Designing an antibody Fv against a Bacillus Ig-like domain-containing protein

The target is an Ig-like domain-containing protein from Bacillus, possibly a single domain of it: MAGNPSELSNELSVTTKPAPVPDPESISVSPSSKTLNVGETQQITATVSPSGADQGVTYTSSNTSIATVTSSGKVTAVAAGSATITVKSKVKTTVKNTVSITVVDPAPSGGE

The starting Fv, numbered sequentially along each of its heavy and light chains: VH: EVKLHQSGAELVNPGASVKISCKAPGYTGPINLMEWVKQRPGHGLEWIGEIVLNLGILNYNEKFKDKATFTADTSSNTAYMQLSSLTSDDSAVYYCAKRHLLYWGQGTTVTVSS VL: DIELTQSPSSMYASLGERVTITCKASQDVRGFVNWFQQKPGKSPKTLIYHATQLMDGVPSRFSGSGSGQDYSLIISSLEFEDMGIYYCLQRFNGRVTFGGGTKLELK

Modelled complex:
Amino acid sequence: MAGNPSELSNELSVTTKPAPVPDPESISVSPSSKTLNVGETQQITATVSPSGADQGVTYTSSNTSIATVTSSGKVTAVAAGSATITVKSKVKTTVKNTVSITVVDPAPSGGE
Amino acid sequence: EVKLHQSGAELVNPGASVKISCKAPGYTGPINLMEWVKQRPGHGLEWIGEIVLNLGILNYNEKFKDKATFTADTSSNTAYMQLSSLTSDDSAVYYCAKRHLLYWGQGTTVTVSS
Amino acid sequence: DIELTQSPSSMYASLGERVTITCKASQDVRGFVNWFQQKPGKSPKTLIYHATQLMDGVPSRFSGSGSGQDYSLIISSLEFEDMGIYYCLQRFNGRVTFGGGTKLELK
């Protein structure tokens, strides 16, 4: 805040400068890993710490042919294999976490 | 049991294109994935890539991205692979497969003549 | 790419013999391995999926084992109809690769 006292000489209230928004320090994810059948979905919950930090995150899949993820963190299992979803702070991209996704094909039913 | 039916053998000239079909009637799952594989005698098997018919997602093996083009007709549950600019190296048996290579089609032989 | 090395490349075996075919991956593939059989002039027939799971209709003499980088297909008592070429494949990273095959012949 640029509350220069000479520019605000008529103020009697002590202008408390808002505490700076703390930088993101870590991201917790839930779940940290999940096994999905092909076609299933999983919502990732991401929480940035400390609680006063910007909560905005981005999601990326290491392999969208195995699992896709929306901008809101909804994973869709596409094909059998393993993929990693990376969750990054929008404001401090070095702060990140991962979700390990394993996609399996359901056991074959007796489709004759 | 998933039954896959591929189009018949092709004898084609160098430089031409060929389009192979693969039909899998009766599929109703949320992910309708079809894969394509090349087999040459003495050269083993090579995965060409896959298409998710109902979502339009394409995943090509980089080696084949300029050779193969996947399309589909979801109403008939049919996948297609077009091979372009054919050379003798493209002479092979081509398979479609479903459920992550659990069920294989009967194969389509492509022979590129002189 | 994840390389798969099959051993042996070919073998002779007698009826009733236990046969083991191995597939070694260049990295951990976490059990995303299938085994299939191909007879001359025929399309592939899947035997085992997910390293250990037997396909419906495949005789119980076939089994799969392994984890990490090391996988095996086992035929507990060889039968005449088991002649052919056996392949492993992996799709752990979404890009499928195949072993070089093992030709199994009766002695």

All structures and binding outcomes here are computed predictions, with no experimental measurement behind them.

Heavy P30 rests against target G39, while heavy L58 has no steady target contact. How does heavy P30K/L58I compare with the starting design, its parent?

Prediction: Computed binding goes down, and the parent is kept. The variant cannot be placed reliably on the target. Proline may help shape CDR-H1, but either replacement could be responsible.

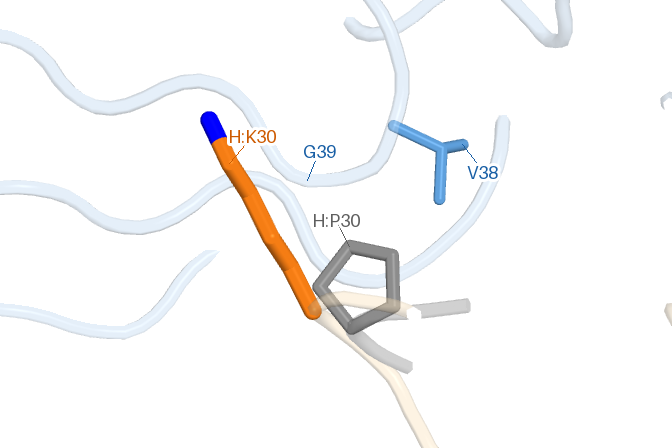
Heavy P30K beside target V38 and G39, with the old side chain gray, the new one orange and target residues blue. Throughout, dashed lines are the polar contacts of just the one model drawn; the text follows the consensus of the predictions, so the two can differ.

Light R91 lies against target A80, and light V29 makes no lasting contact. What follows from light V29I/R91A?

Prediction: Predicted affinity increases, making this variant the parent. Light A91 grazes target A80 and G81, light I29 stays off the interface, and heavy H100 loses its hydrogen bond and packing with target D105. These contacts do not explain the gain, though removing a bulky, charged side chain may suit this small, uncharged patch.

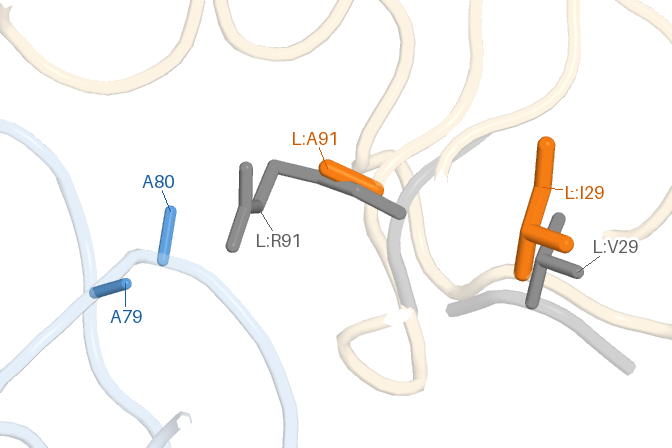
Light V29I/R91A with target A79 and A80.

Heavy I57 brushes target T64 and T68, as light G94 does target N63 and I66. What happens with heavy I57R and light G94F?

Prediction: Predicted binding is much weaker, and no dependable binding arrangement emerges. Larger side chains may crowd the interface, or CDR-L3 may need glycine's backbone freedom.

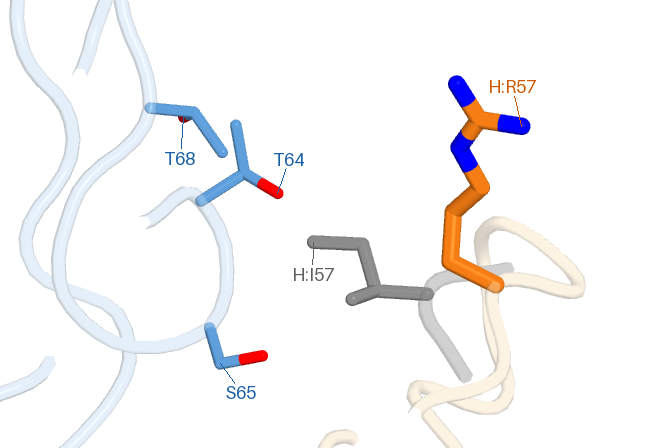
Heavy I57R, overlaid on the parent's pose, with target T64, S65 and T68.

Heavy N59 hydrogen-bonds to target S65; light F92 lies against target S82 and shares a backbone hydrogen bond with it. How do heavy N59F and light F92P fare?

Prediction: Predicted affinity decreases. Heavy F59 meets target T64 and S65 without a hydrogen bond. Light P92 keeps the backbone bond but not the packing, and light R30 loses its bond to target T102. The missing polar contacts may contribute to the decline.

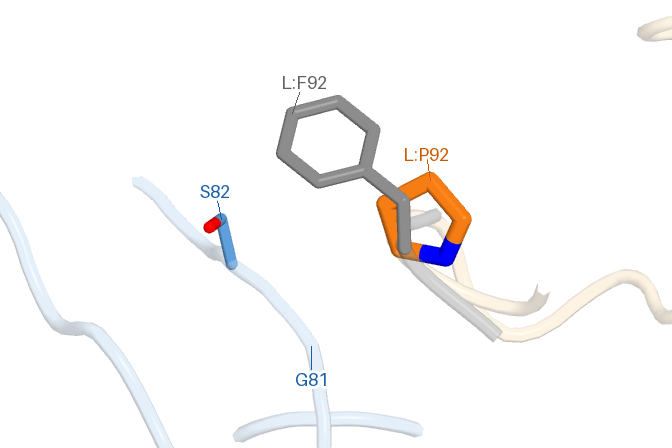
Light F92P with target G81 and S82.

Heavy L102 sits against target D105, and light D56 just reaches target S109. What do heavy L102G and light D56T do?

Prediction: The pair lowers computed binding. Heavy G102 has no steady contact, while light T56 still skims target S109. Lost leucine packing or a looser CDR-H3 is a plausible cause.

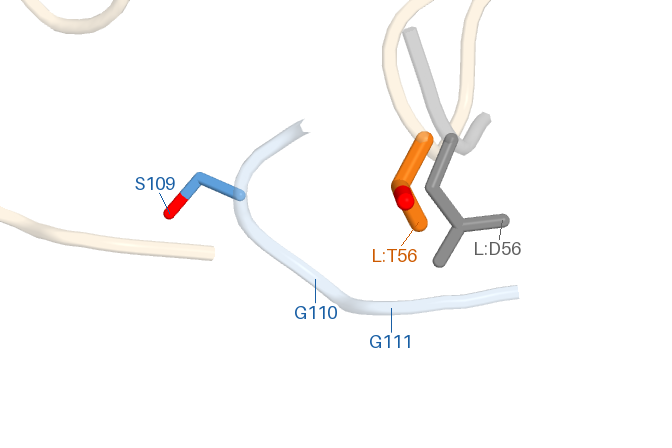
Light D56T, with the parent overlaid on the variant's pose, near target S109, G110 and G111.

Heavy R99 hydrogen-bonds to the target P106 backbone and leans on target P108; light G94 grazes target N63 and I66. What about heavy R99M with light G94Y?

Prediction: Computed binding drops sharply, leaving the pose uncertain. Methionine cannot supply arginine's hydrogen bond, and an aromatic ring may fit poorly at light 94.

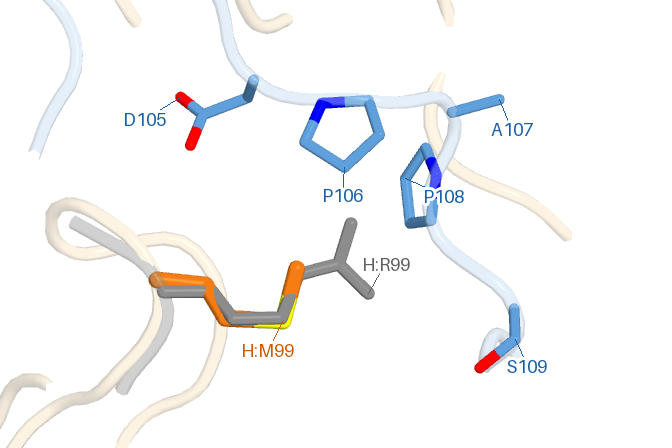
Heavy R99M, overlaid on the parent's pose, with target D105 through S109.

Heavy L33 lightly touches target A79, and light F32 covers target A80, G81 and T102. What is the effect of heavy L33F with light F32L?

Prediction: Predicted affinity decreases greatly, and the new contacts cannot be assigned. A flat ring may cover the target's alanine and glycine better than leucine does, although added bulk at heavy 33 could also interfere.

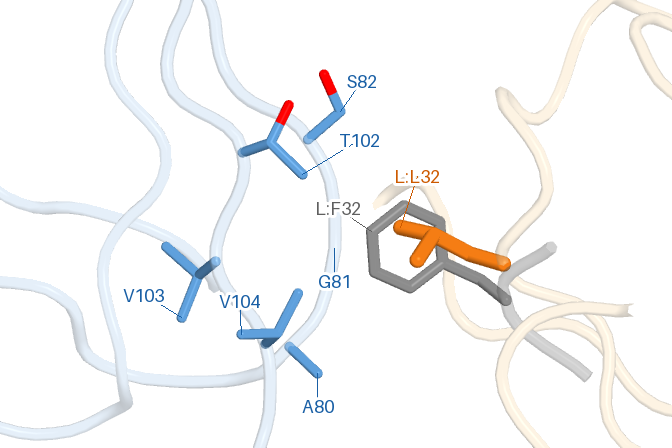
Light F32L with target A80 through S82 and T102 through V104.

Light A91 skims target A80 and G81, while light F92 holds target S82. How does light A91N/F92Y compare?

Prediction: Computed binding is essentially unchanged, so the parent stays. Light N91 brushes the same residues plus target D105, light Y92 preserves the packing and backbone bond, and heavy I57 gains contact with target V78. A modest polar side chain and an extra hydroxyl appear tolerated together.

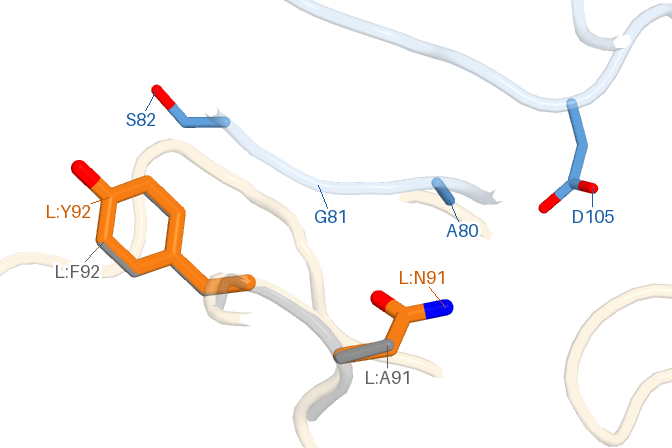
Light A91N/F92Y with target A80, G81, S82 and D105.

Heavy L102 contacts target D105, and light H50 grazes target V104. What comes of heavy L102K with light H50W?

Prediction: The variant has far weaker predicted binding and no trustworthy pose. Lysine could in principle pair with the aspartate, but burying its charge or accommodating tryptophan may cost too much.

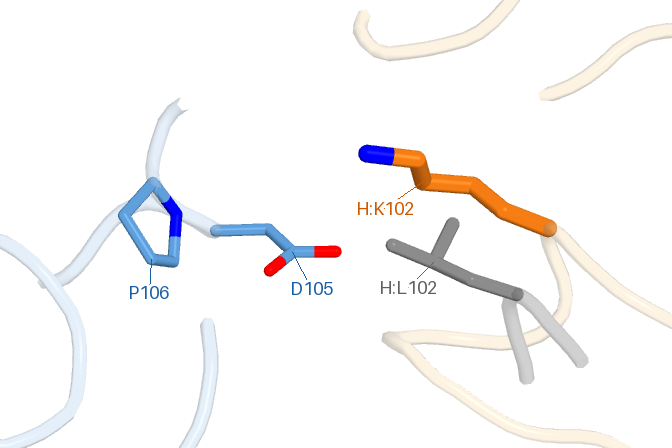
Heavy L102K with target D105 and P106.

Light R30 hydrogen-bonds to target S82 and T102, and light H50 lies at the edge of target V104. Where does light R30N/H50V lead?

Prediction: Computed binding goes down steeply, with no clear placement on the target. Asparagine is probably too short to bridge the residues that arginine reaches, though valine's share is unknown.

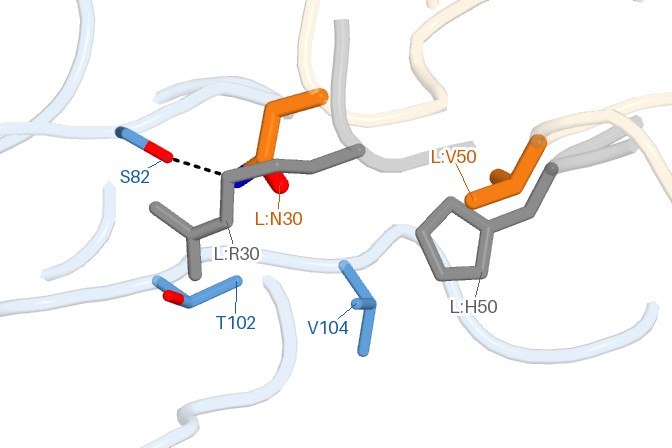
Light R30N/H50V with target S82, T102 and V104.

Light Y49, in the framework, rests on target D105 and P108; the light N93 backbone hydrogen-bonds to target N63. How does light Y49V/N93W fare?

Prediction: There is a large decrease in predicted affinity, and the pose is unresolved. Valine offers less surface than tyrosine, and tryptophan may displace CDR-L3; either could account for it.

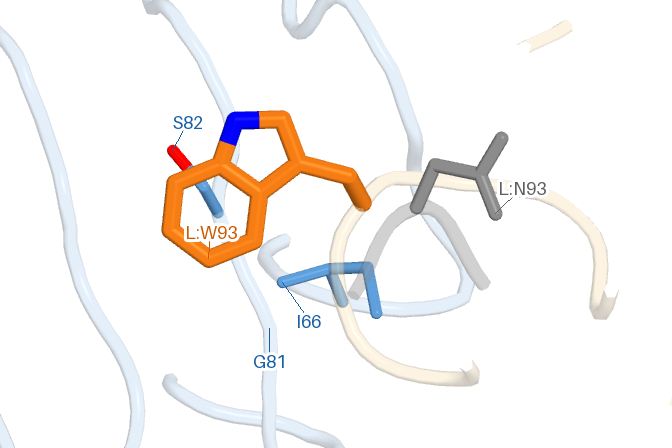
Light N93W with target I66, G81 and S82.

Heavy Y103 has glancing contact with target P108 and S109, as does light H50 with target V104. What happens with heavy Y103N and light H50I?

Prediction: Predicted binding is much weaker, without a reliable model of the complex. Such marginal contacts do not explain so large a loss; the original residues may support the surrounding loops.

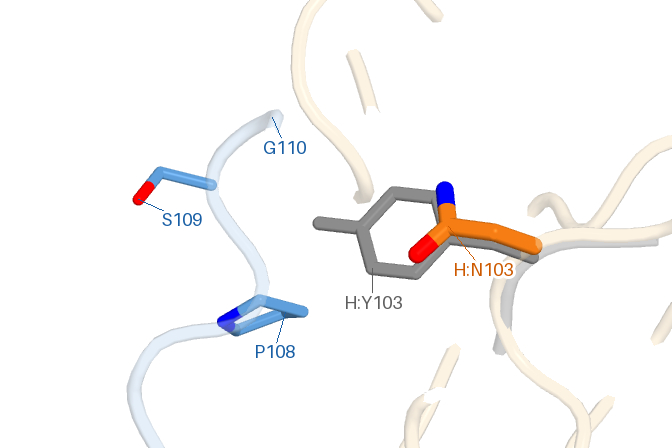
Heavy Y103N with target P108, S109 and G110.

Heavy H100 lies against target A79 and A80 and hydrogen-bonds to the latter's backbone; light F92 engages target S82. What do heavy H100R and light F92I change?

Prediction: Computed binding goes up, and both replacements enter the parent. Heavy R100 retains the bond and packing at target A80, while light I92 keeps only its backbone bond. Heavy V52 and I57 settle against target S65 and T64 respectively, as heavy I31 and N59 lose packing with target G39 and S65. The interface may have shifted into a better fit, but neither replacement can be credited alone.

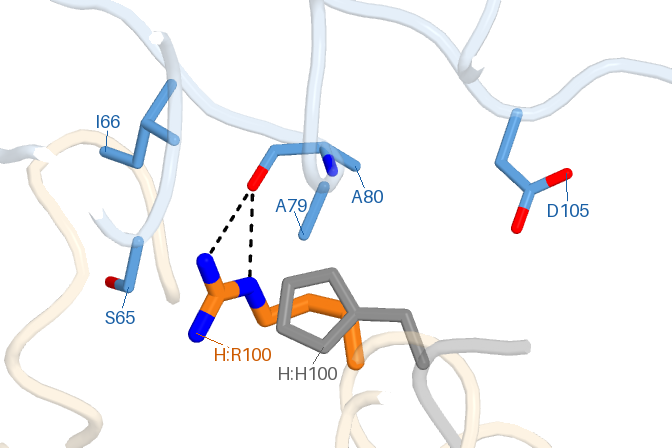
Heavy H100R with target S65, I66, A79, A80 and D105.

Light I92 bonds to target S82 through its backbone, and light R95 has no consistent contact. What follows from light I92F/R95V?

Prediction: Predicted binding is stronger, and this variant becomes the parent. Light F92 regains packing against target S82, which light N93 now also contacts. Heavy E50 meets target S65, and heavy N59 adds a hydrogen bond to target N63. The restored ring plausibly helps; light V95 remains off the target, so any contribution from it is likely indirect.

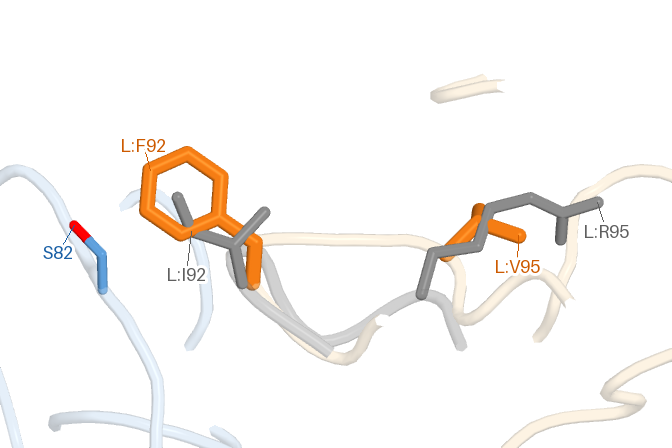
Light I92F/R95V with target S82.

Heavy I31 nestles against target V38, A79 and D105, and heavy R99 now forms a salt bridge with that aspartate. How does heavy I31V/R99T compare?

Prediction: Predicted affinity falls far below the parent's. Heavy V31 contacts target V38 and V78, and heavy T99 scarcely reaches target D105. Heavy V52 and light N93 lose packing with target S65 and S82 respectively, and heavy N59 loses its bond to target N63. Removing the salt bridge may loosen the whole interface.

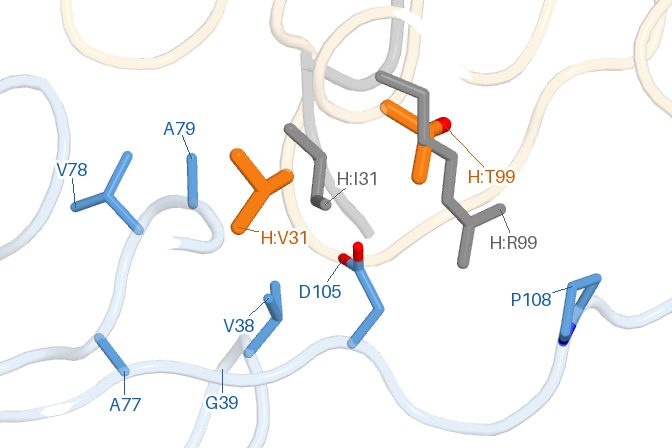
Heavy I31V/R99T with target residues including V38, V78, A79 and D105.

Heavy R99 pairs with target D105, while light N93 touches target S82 and bonds through its backbone to target N63. What about heavy R99W with light N93Y?

Prediction: Computed binding goes down a long way, and no convincing pose remains. Tryptophan cannot form the salt bridge, and either aromatic side chain may crowd its site.

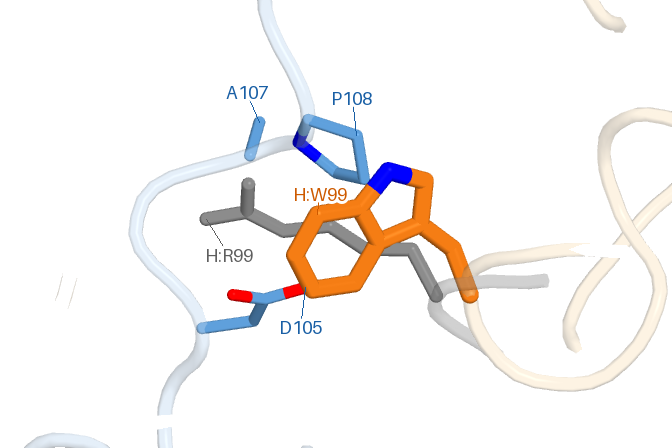
Heavy R99W with target D105, A107 and P108.

Heavy I57 leans on target T64, and heavy N59 hydrogen-bonds to target N63 and S65. What is the effect of heavy I57N/N59I?

Prediction: Much weaker predicted binding results. Heavy N57 only brushes target T64 and T68, and heavy I59 touches target S65 without hydrogen bonding. Heavy P30 gains contact with target G39, but heavy V52 loses its packing with target S65 and V78. As with phenylalanine, a nonpolar residue at heavy 59 seems poorly matched to this polar loop.

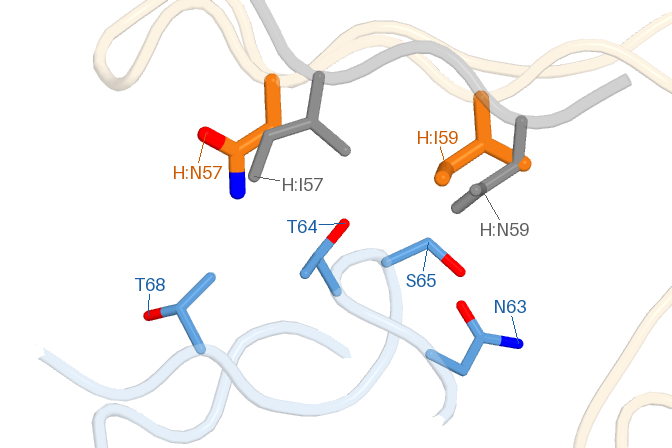
Heavy I57N/N59I with target N63, T64, S65 and T68.

The best design carries heavy H100R and light V29I/R91A/R95V. Its predicted binding is far stronger than the starting design's, with moderate confidence in the modelled interface.

Its sequence: VH: EVKLHQSGAELVNPGASVKISCKAPGYTGPINLMEWVKQRPGHGLEWIGEIVLNLGILNYNEKFKDKATFTADTSSNTAYMQLSSLTSDDSAVYYCAKRRLLYWGQGTTVTVSS VL: DIELTQSPSSMYASLGERVTITCKASQDIRGFVNWFQQKPGKSPKTLIYHATQLMDGVPSRFSGSGSGQDYSLIISSLEFEDMGIYYCLQAFNGVVTFGGGTKLELK

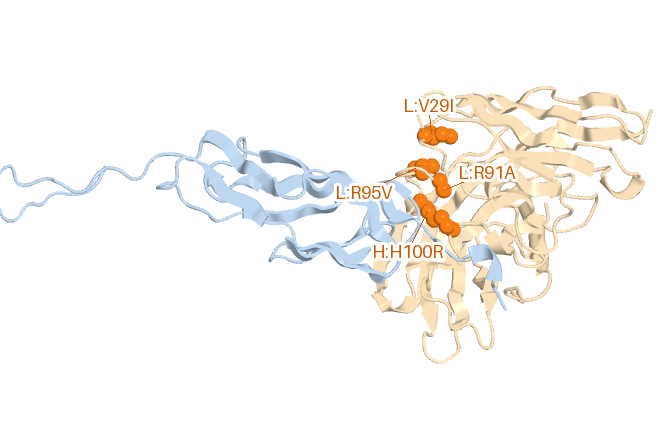
The final complex, with the target pale blue, the binder pale orange and side chains that differ from the start as orange spheres.

Because replacements come in pairs, the preferences of single positions are inferences. On the heavy chain, the predictions favor arginine at 99 for a salt bridge with target D105, and a hydrogen-bond donor at 100, arginine in the best design, for the target A80 backbone. Polar heavy E50 and N59 suit the target's N63 to S65 loop. Nonpolar heavy P30 and I31 fit around target V38, while heavy V52 and I57 cover target T64, S65 and V78.

On the light chain, they favor a long donor at 30 to reach target S82 and T102, and aromatic rings at 32, 49 and 92, facing target A80 and G81, P108, and S82 respectively. The light 92 backbone bond to target S82 survives every side chain tried there. Smaller, uncharged residues appear preferable to arginine at light 91 and 95.

The predictions argue against variants that replace heavy R99, make heavy 59 nonpolar or put aromatic bulk at light 93 or 94. They also favor keeping heavy L102 and light H50, since every variant that replaces either has weaker computed binding.